# Designing a minibinder against flagellar FliJ from Paracoccaceae

Target sequence: MTQDKLARMADVTKAIYMTEFQKVQGLLEEEARLRKELARLRAQSEQGRETLQTDPSMQAVGADLLWQSWLNRTQRQLNMDLARVMARKLTAMDRVRRAFGKQSAVQSMLETRDRERREKARKKALETLLNRHV

Starting binder sequence: MLTAEEIFEELAKRVKKVTSTSEFVEILAELLRELAGAKPSEVAPYFIKLIKAYKAAQKARKAKKKKS

Co-folded model of the target and the binder:
Amino acid sequence: MTQDKLARMADVTKAIYMTEFQKVQGLLEEEARLRKELARLRAQSEQGRETLQTDPSMQAVGADLLWQSWLNRTQRQLNMDLARVMARKLTAMDRVRRAFGKQSAVQSMLETRDRERREKARKKALETLLNRHV
Amino acid sequence: MLTAEEIFEELAKRVKKVTSTSEFVEILAELLRELAGAKPSEVAPYFIKLIKAYKAAQKARKAKKKKS
């Protein structure tokens, strides 16, 4: 009964750690996606300026202002999304550290108990052997 | 519901027929409204494509005037 409880604790703490670890990996993937999108928009901003700067009639009717306004709003929103993901990542990393600590502690307890039981069994077997030869 | 490519193609047809720059800017604004839910890096190329389509149409009109 007690052996089953400690082994179950080891399984549960490992599962919790793996779950928390997957959450951090998901946030890292989202961070990379947002950074890639921002980099793409930066490159496209240069393309748009080059295209609009070669036609003064586009500037006269405000096509370049419409472009700039849209880019500024869009980049601002993506930067806000990135900041939210980075904040969530910090919280998730703290949970991973705590879950790993618990999983490691329980695993160490299980290994120590199993080692002690094997040593006790060897001593008892030796005692039994010695009693038979007397 | 229309895809981003279908929306672009409809607006590009209208751009070829446009005779005023203010009408063209209205089409650009419409693109941005119709694609507001789309991925921004996918919207930006369509915006540039509409500008290039308008410039090509203007160039074709100037070429016709010189031949007459």

All structures and binding effects described here are computed, and none has been measured.

## The binder's helix 3 and neighbouring helix 2

Problem: The starting design is the first reference, the running best against which variants are compared. What does Phe47Ile/Tyr54Met do in its helix 3?

Solution: Predicted binding is essentially unchanged, so the reference stays. Binder Ile47 keeps phenylalanine's contact with target Trp67 but trades Leu66 for Trp70. Binder Met54 only grazes target Ala60 and Ala63, whereas tyrosine lay against Met58. The binder shifts, with helix 2 moving from target Met58 and Val61 toward Ala63 and Leu66, so new hydrophobic contacts may offset those lost.

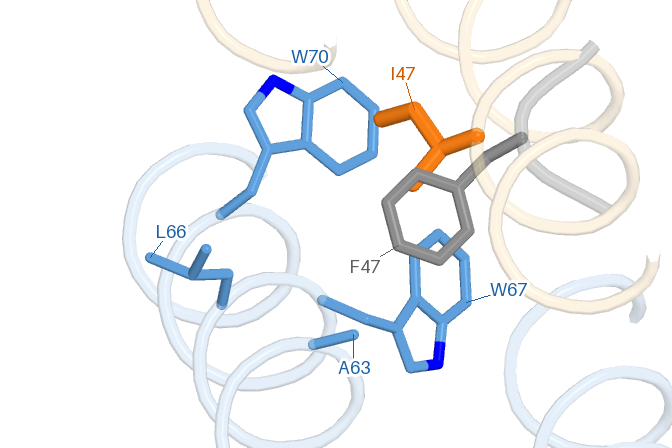
Phe47Ile near target Ala63, Leu66, Trp67 and Trp70, with the old side chain gray, the new one orange and target residues blue. Dashes in these pictures mark polar contacts in a single prediction; the description keeps to bonds found in a majority of the models.

Problem: How does Ile48Arg/Lys55Pro, also in helix 3, compare?

Solution: It ranks far lower, and no reliable binding arrangement emerges. In the reference, binder Ile48 rests against target Gly48 and Trp67, while binder Lys55 hydrogen-bonds to the backbone of target Thr51. Arginine brings charge to a largely nonpolar spot, and proline removes the bonding group and may distort the helix. Either could be responsible.

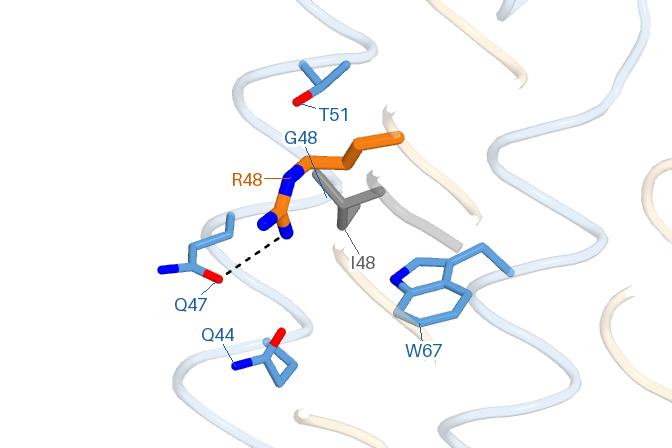
Ile48Arg with target Gln44, Gln47, Gly48, Thr51 and Trp67.

Problem: What follows from Val43Ser/Ala44Gly, early in helix 3?

Solution: Predicted affinity falls sharply, and the binder's placement becomes uncertain. Binder Val43 had met target Trp70, and binder Ala44 had nestled among target Gln44, Trp67 and Trp70. Both substitutions remove nonpolar surface from beside the tryptophans, and glycine may also loosen the helix.

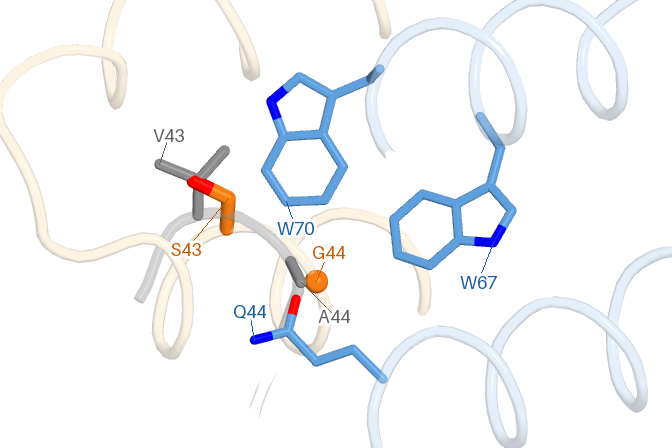
Val43Ser/Ala44Gly beside target Gln44, Trp67 and Trp70.

Problem: Is Leu32Met/Tyr54Gln, spanning helices 2 and 3, expected to help or hurt?

Solution: It is expected to hurt badly, and the model finds no convincing complex. Binder Leu32 had covered target Leu66 and Trp70, and binder Tyr54 had touched target Met58. Methionine is hydrophobic but more flexible than leucine, while glutamine replaces a ring with a polar amide. Both could loosen the packing.

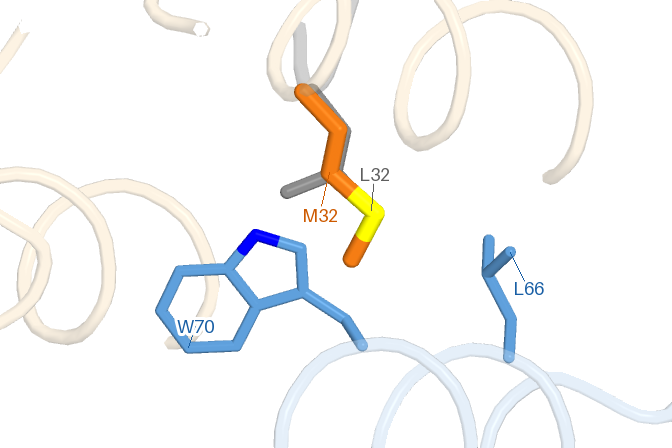
Leu32Met facing target Leu66 and Trp70.

Problem: Where does Ala29Val/Ala44Phe, with one substitution in each of those helices, rank?

Solution: It ranks lower. Binder Val29 reaches target Leu66, which alanine only brushed. Binder Phe44 keeps target Gln44 and Trp67, but exchanges Trp70 for Gly48. Meanwhile binder Ile48 loses target Gly48 and Trp67, and binder Lys55 loses its hydrogen bond, suggesting that the large ring displaces its neighbours.

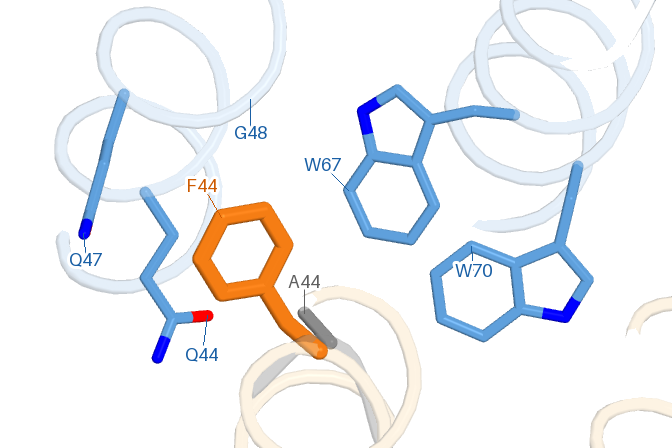
Ala44Phe among target Gln44, Gln47, Gly48, Trp67 and Trp70.

Problem: What happens with Thr21Pro/Ile51Leu, at the start of helix 2 and within helix 3?

Solution: Predicted binding is improved, and this variant becomes the reference. Binder Pro21 touches target Val61 as threonine did, and proline is often comfortable at the start of a helix. Binder Leu51 retains target Thr51 and Leu52 and adds Met58, perhaps because its branching better fits this hydrophobic patch. Binder Leu28 gains target Ala63, and binder Ile48 gains target Gln47. Binder Lys55 now touches target Met58 and hydrogen-bonds to target Thr54 instead of Thr51. Neither substitution can be credited alone.

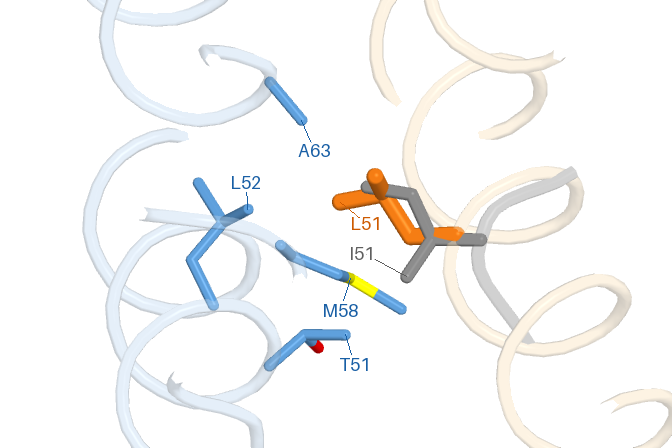
Ile51Leu with target Thr51, Leu52, Met58 and Ala63.

Problem: On this new reference, what is the effect of Phe24Tyr/Leu32Pro in helix 2?

Solution: The variant comes out far behind in the prediction, without a dependable docking position. Binder Phe24 had only skimmed target Ala63, but binder Leu32 lay against target Leu66 and Trp70. A mid-helix proline probably disturbs both that packing and the backbone, although tyrosine's added hydroxyl could contribute.

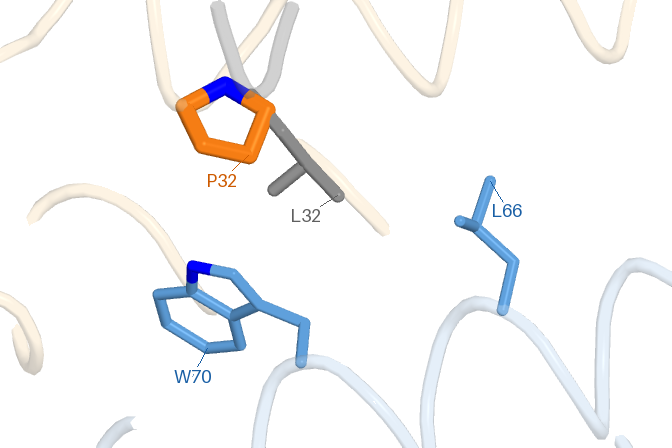
Leu32Pro opposite target Leu66 and Trp70.

## The binder's loop and its flanking helices

Problem: How does Lys39Arg/Pro40Val fare, where the loop enters helix 3?

Solution: Predicted affinity drops steeply. Binder Arg39 forms a salt bridge with target Glu37 but, like lysine, sits near the positive target Arg40. Binder Val40 keeps target Leu41 and Trp70 while losing proline's contact with Thr74. The backbone hydrogen bond from binder Ser41 to target Gln44 disappears, as do the contacts of binder Ala44 with target Trp70 and binder Phe47 with target Leu66. Proline's rigidity may be what seats this helix.

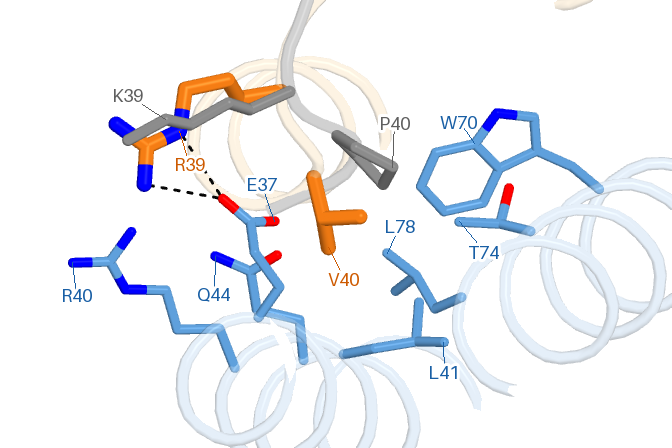
Lys39Arg/Pro40Val with target Glu37, Arg40, Leu41, Gln44, Trp70, Thr74 and Leu78.

Problem: What about Ala29Leu/Gln58Met, in helix 2 and late in helix 3?

Solution: The ranking is about the same, and the reference is retained. Binder Leu29 makes fuller contact with target Leu66 than alanine did. Binder Met58 finds no consistent partner, where glutamine had grazed target Ser57, and binder Lys55 leaves target Met58. Both substituted sites appear peripheral.

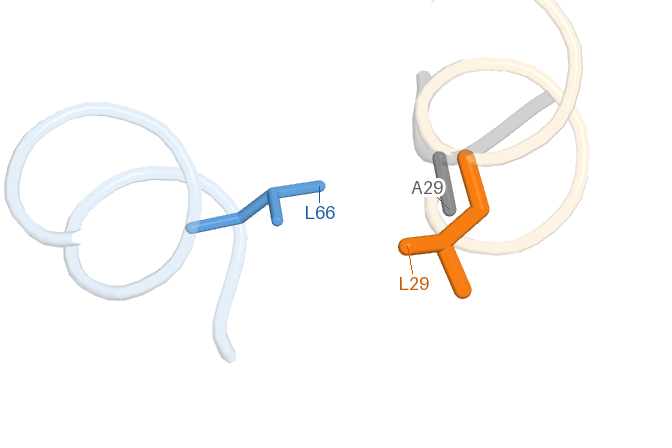
Ala29Leu next to target Leu66.

Problem: What does the prediction make of Lys39Arg/Ala44Ile, in the loop and helix 3?

Solution: It places the variant much lower. Binder Arg39 stays near target Arg40, this time without a salt bridge. Binder Ile44 keeps alanine's partners and adds target Leu41. However, binder Leu28, Pro45 and Phe47 lose target Ala63, Gln44 and Leu66, respectively. The branched side chain may act as a wedge, though arginine's share is unknown.

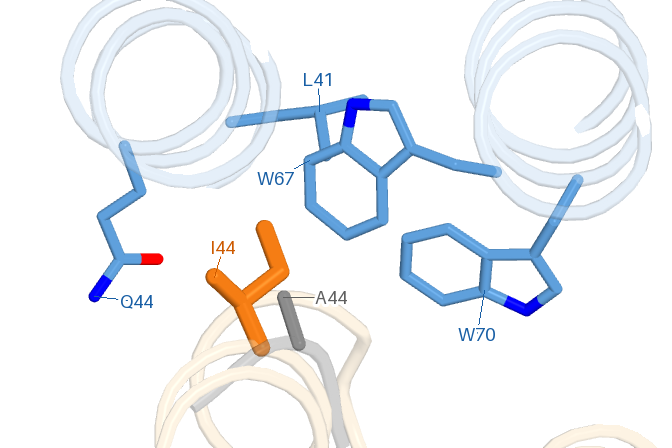
Ala44Ile amid target Leu41, Gln44, Trp67 and Trp70.

Problem: What if the prolines early in helix 3 are replaced, as in Pro40Leu/Pro45Ser?

Solution: Predicted binding is greatly reduced. Binder Leu40 keeps target Thr74, reaches Leu78 and makes a backbone hydrogen bond to Glu37, but gives up Leu41 and Trp70. Binder Ser45 has only a faint contact with target Gln44, against which proline had rested. With other contacts both gained and lost, the size of the decline is hard to explain, though lost backbone rigidity may matter.

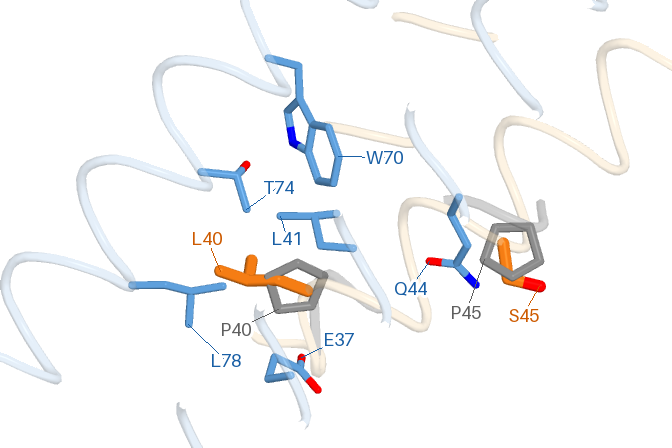
Pro40Leu/Pro45Ser with target Glu37, Leu41, Gln44, Trp70, Thr74 and Leu78.

Problem: How does Leu32Phe/Lys39Leu, in helix 2 and the loop, perform?

Solution: This variant comes out behind in the prediction. Binder Phe32 meets target Leu66 and Trp70 just as leucine did, but binder Phe47 loses target Leu66, possibly through crowding. Binder Leu39 removes the positive charge beside target Arg40 and merely brushes Glu37. Any relief from repulsion is not enough to bring the pair ahead.

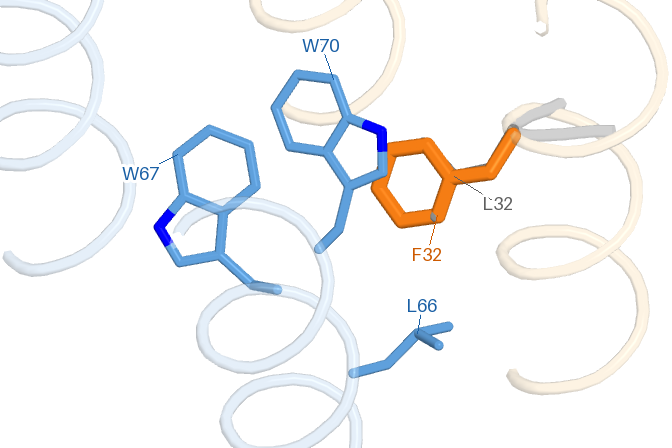
Leu32Phe beside target Leu66, Trp67 and Trp70.

Problem: And when the same loop substitution is paired with one in helix 3, as Lys39Leu/Tyr54Asp?

Solution: It ranks far lower, with no trustworthy bound structure. Binder position 39 again loses its charge near target Arg40, while binder Asp54 puts a short, charged group where tyrosine met the nonpolar target Met58. Since Lys39Leu still allowed a defined complex with Leu32Phe, aspartate is the likelier cause.

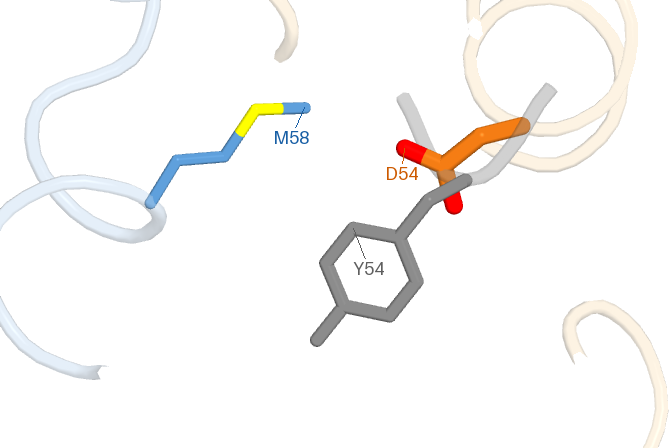
Tyr54Asp near target Met58, with the variant overlaid on the reference's pose.

## The helices opposite target Gln44 to Trp70

Problem: What comes of Val25Trp/Leu28Thr in helix 2?

Solution: A large fall in predicted affinity, with the binding mode left unresolved. Binder Val25 had touched target Val61, and binder Leu28 had touched target Ala63. Tryptophan may be too large here, or the smaller, polar threonine may weaken packing against the target or within the binder.

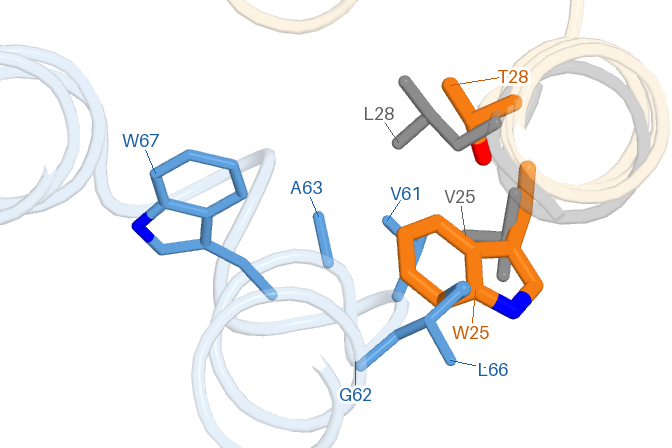
Val25Trp/Leu28Thr facing target Val61, Gly62, Ala63, Leu66 and Trp67.

Problem: How does Ala44Ile/Lys55Arg in helix 3 measure up?

Solution: It finishes well behind in the prediction. Binder Arg55 keeps target Met58, swaps the hydrogen bond to target Thr54 for one to the Thr51 backbone, and forms a salt bridge with target Asp55. Binder Ile44 again adds target Leu41, and again binder Leu28 and Phe47 lose target Ala63 and Leu66. Binder Pro40 also trades target Leu41 for Glu37. The recurring losses point to isoleucine's bulk.

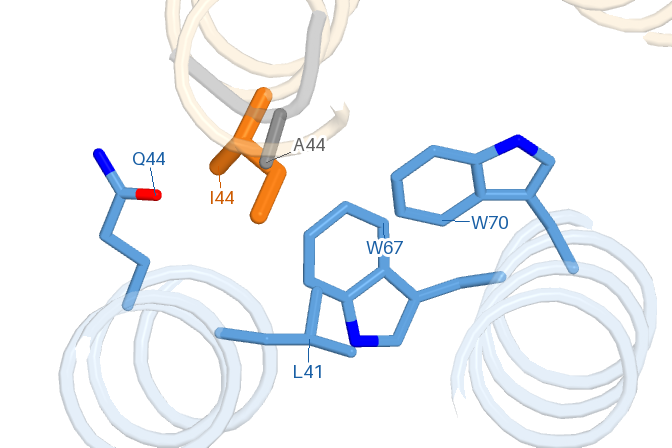
Ala44Ile with target Leu41, Gln44, Trp67 and Trp70.

Problem: What do the aromatic rings of Val25Tyr/Ala29Phe do in helix 2?

Solution: They leave predicted binding about where it was, and are not carried forward. Binder Tyr25 keeps target Val61 and extends to Gly62 and Leu66. Binder Phe29, like alanine, hardly reaches target Leu66. This edge evidently has room for rings, but the extra contact brings no clear benefit.

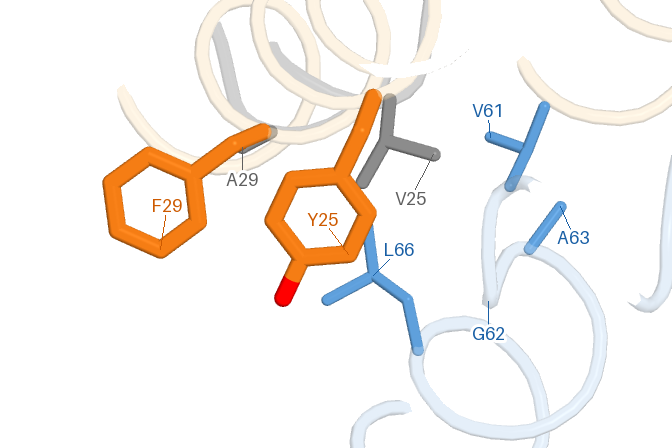
Val25Tyr/Ala29Phe alongside target Val61, Gly62, Ala63 and Leu66.

Problem: What is the result of Pro45Gln/Lys55Arg in helix 3?

Solution: Predicted affinity rises, and the variant takes over as the reference. Binder Gln45 touches target Gln44 more lightly than proline did. Binder Arg55 keeps the hydrogen bond to target Thr54 but not the contact with Met58. Binder Lys39 and Pro40 gain target Glu37, and Pro40 exchanges target Trp70 for Leu78. The contacts do not clearly explain the gain, although glutamine may let the helix settle more comfortably. The contrast with Ala44Ile/Lys55Arg further implicates isoleucine in that variant's decline.

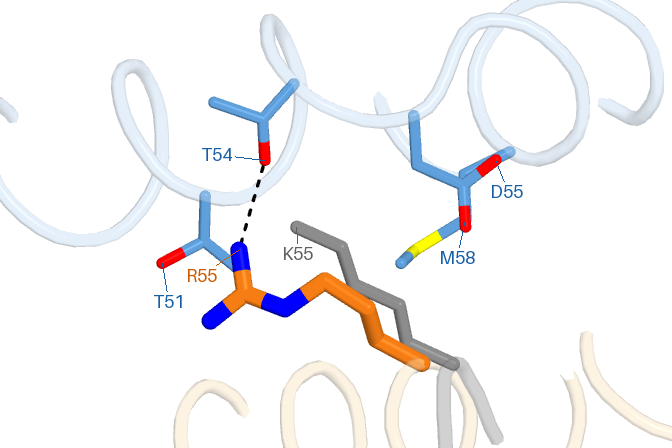
Lys55Arg near target Thr51, Thr54, Asp55 and Met58.

Problem: How does Ser41Ile/Ala44Phe, early in helix 3, compare with the updated reference?

Solution: Predicted binding is severely reduced, and the binder cannot be placed reliably. Binder Ser41 had made backbone hydrogen bonds with target Glu37 and Gln44, plus a side-chain bond to Glu37, which isoleucine cannot supply. Phenylalanine probably crowds the space that binder Ala44 occupied among target Gln44, Trp67 and Trp70.

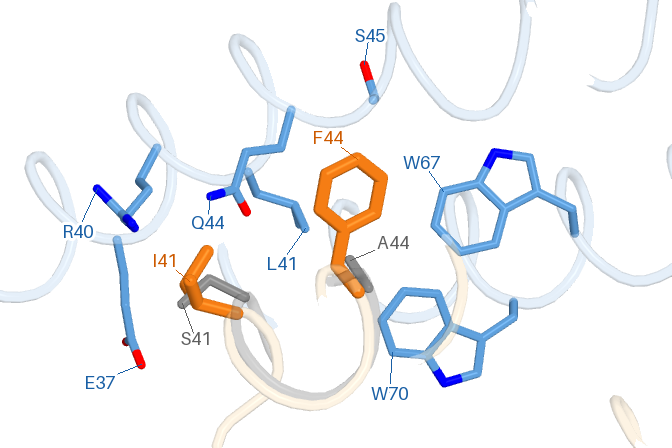
Ser41Ile/Ala44Phe with target Glu37, Arg40, Leu41, Gln44, Ser45, Trp67 and Trp70.

## The whole interface

The best design carries Thr21Pro/Pro45Gln/Ile51Leu/Lys55Arg. It ranks far higher than the starting design, and its interface is predicted with confidence.

Final binder sequence: MLTAEEIFEELAKRVKKVTSPSEFVEILAELLRELAGAKPSEVAQYFIKLLKAYRAAQKARKAKKKKS

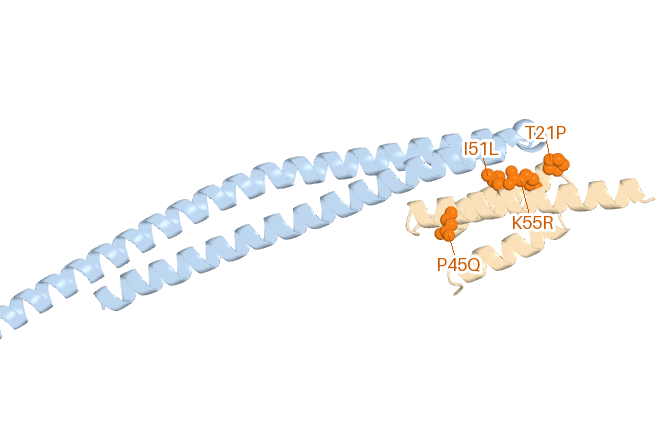
The final complex, with the target pale blue, the binder pale orange and side chains that differ from the start as orange spheres.

The predictions favor a closely fitted hydrophobic centre over target Leu66, Trp67 and Trp70, supplied by binder Leu32, Val43, Ala44, Phe47 and Ile48. Alanine appears the right size at binder position 44, since variants with glycine, isoleucine or phenylalanine all rank lower. So do all those replacing binder Leu32.

At one end, the predictions favor a rigid binder Pro40 against target Leu41, Thr74 and Leu78, followed by a small, polar Ser41 bonding to target Glu37 and Gln44. No variant replacing binder Lys39 comes out ahead, despite the nearby target Arg40, whereas binder position 45 accepts glutamine.

At the other end, they favor nonpolar cover for target Leu52, Met58 and Val61 from binder Pro21, Phe24, Val25, Leu51 and Tyr54, with a long hydrogen-bond donor at binder position 55 reaching target Thr54. Binder positions 25 and 29 can take some added bulk without clear gain.

Because substitutions come in pairs, these preferences remain inferences. The predictions argue against introducing mid-helix prolines, putting polar or charged side chains at binder positions 28, 43, 48 and 54, and adding a contact or salt bridge at the expense of the surrounding fit.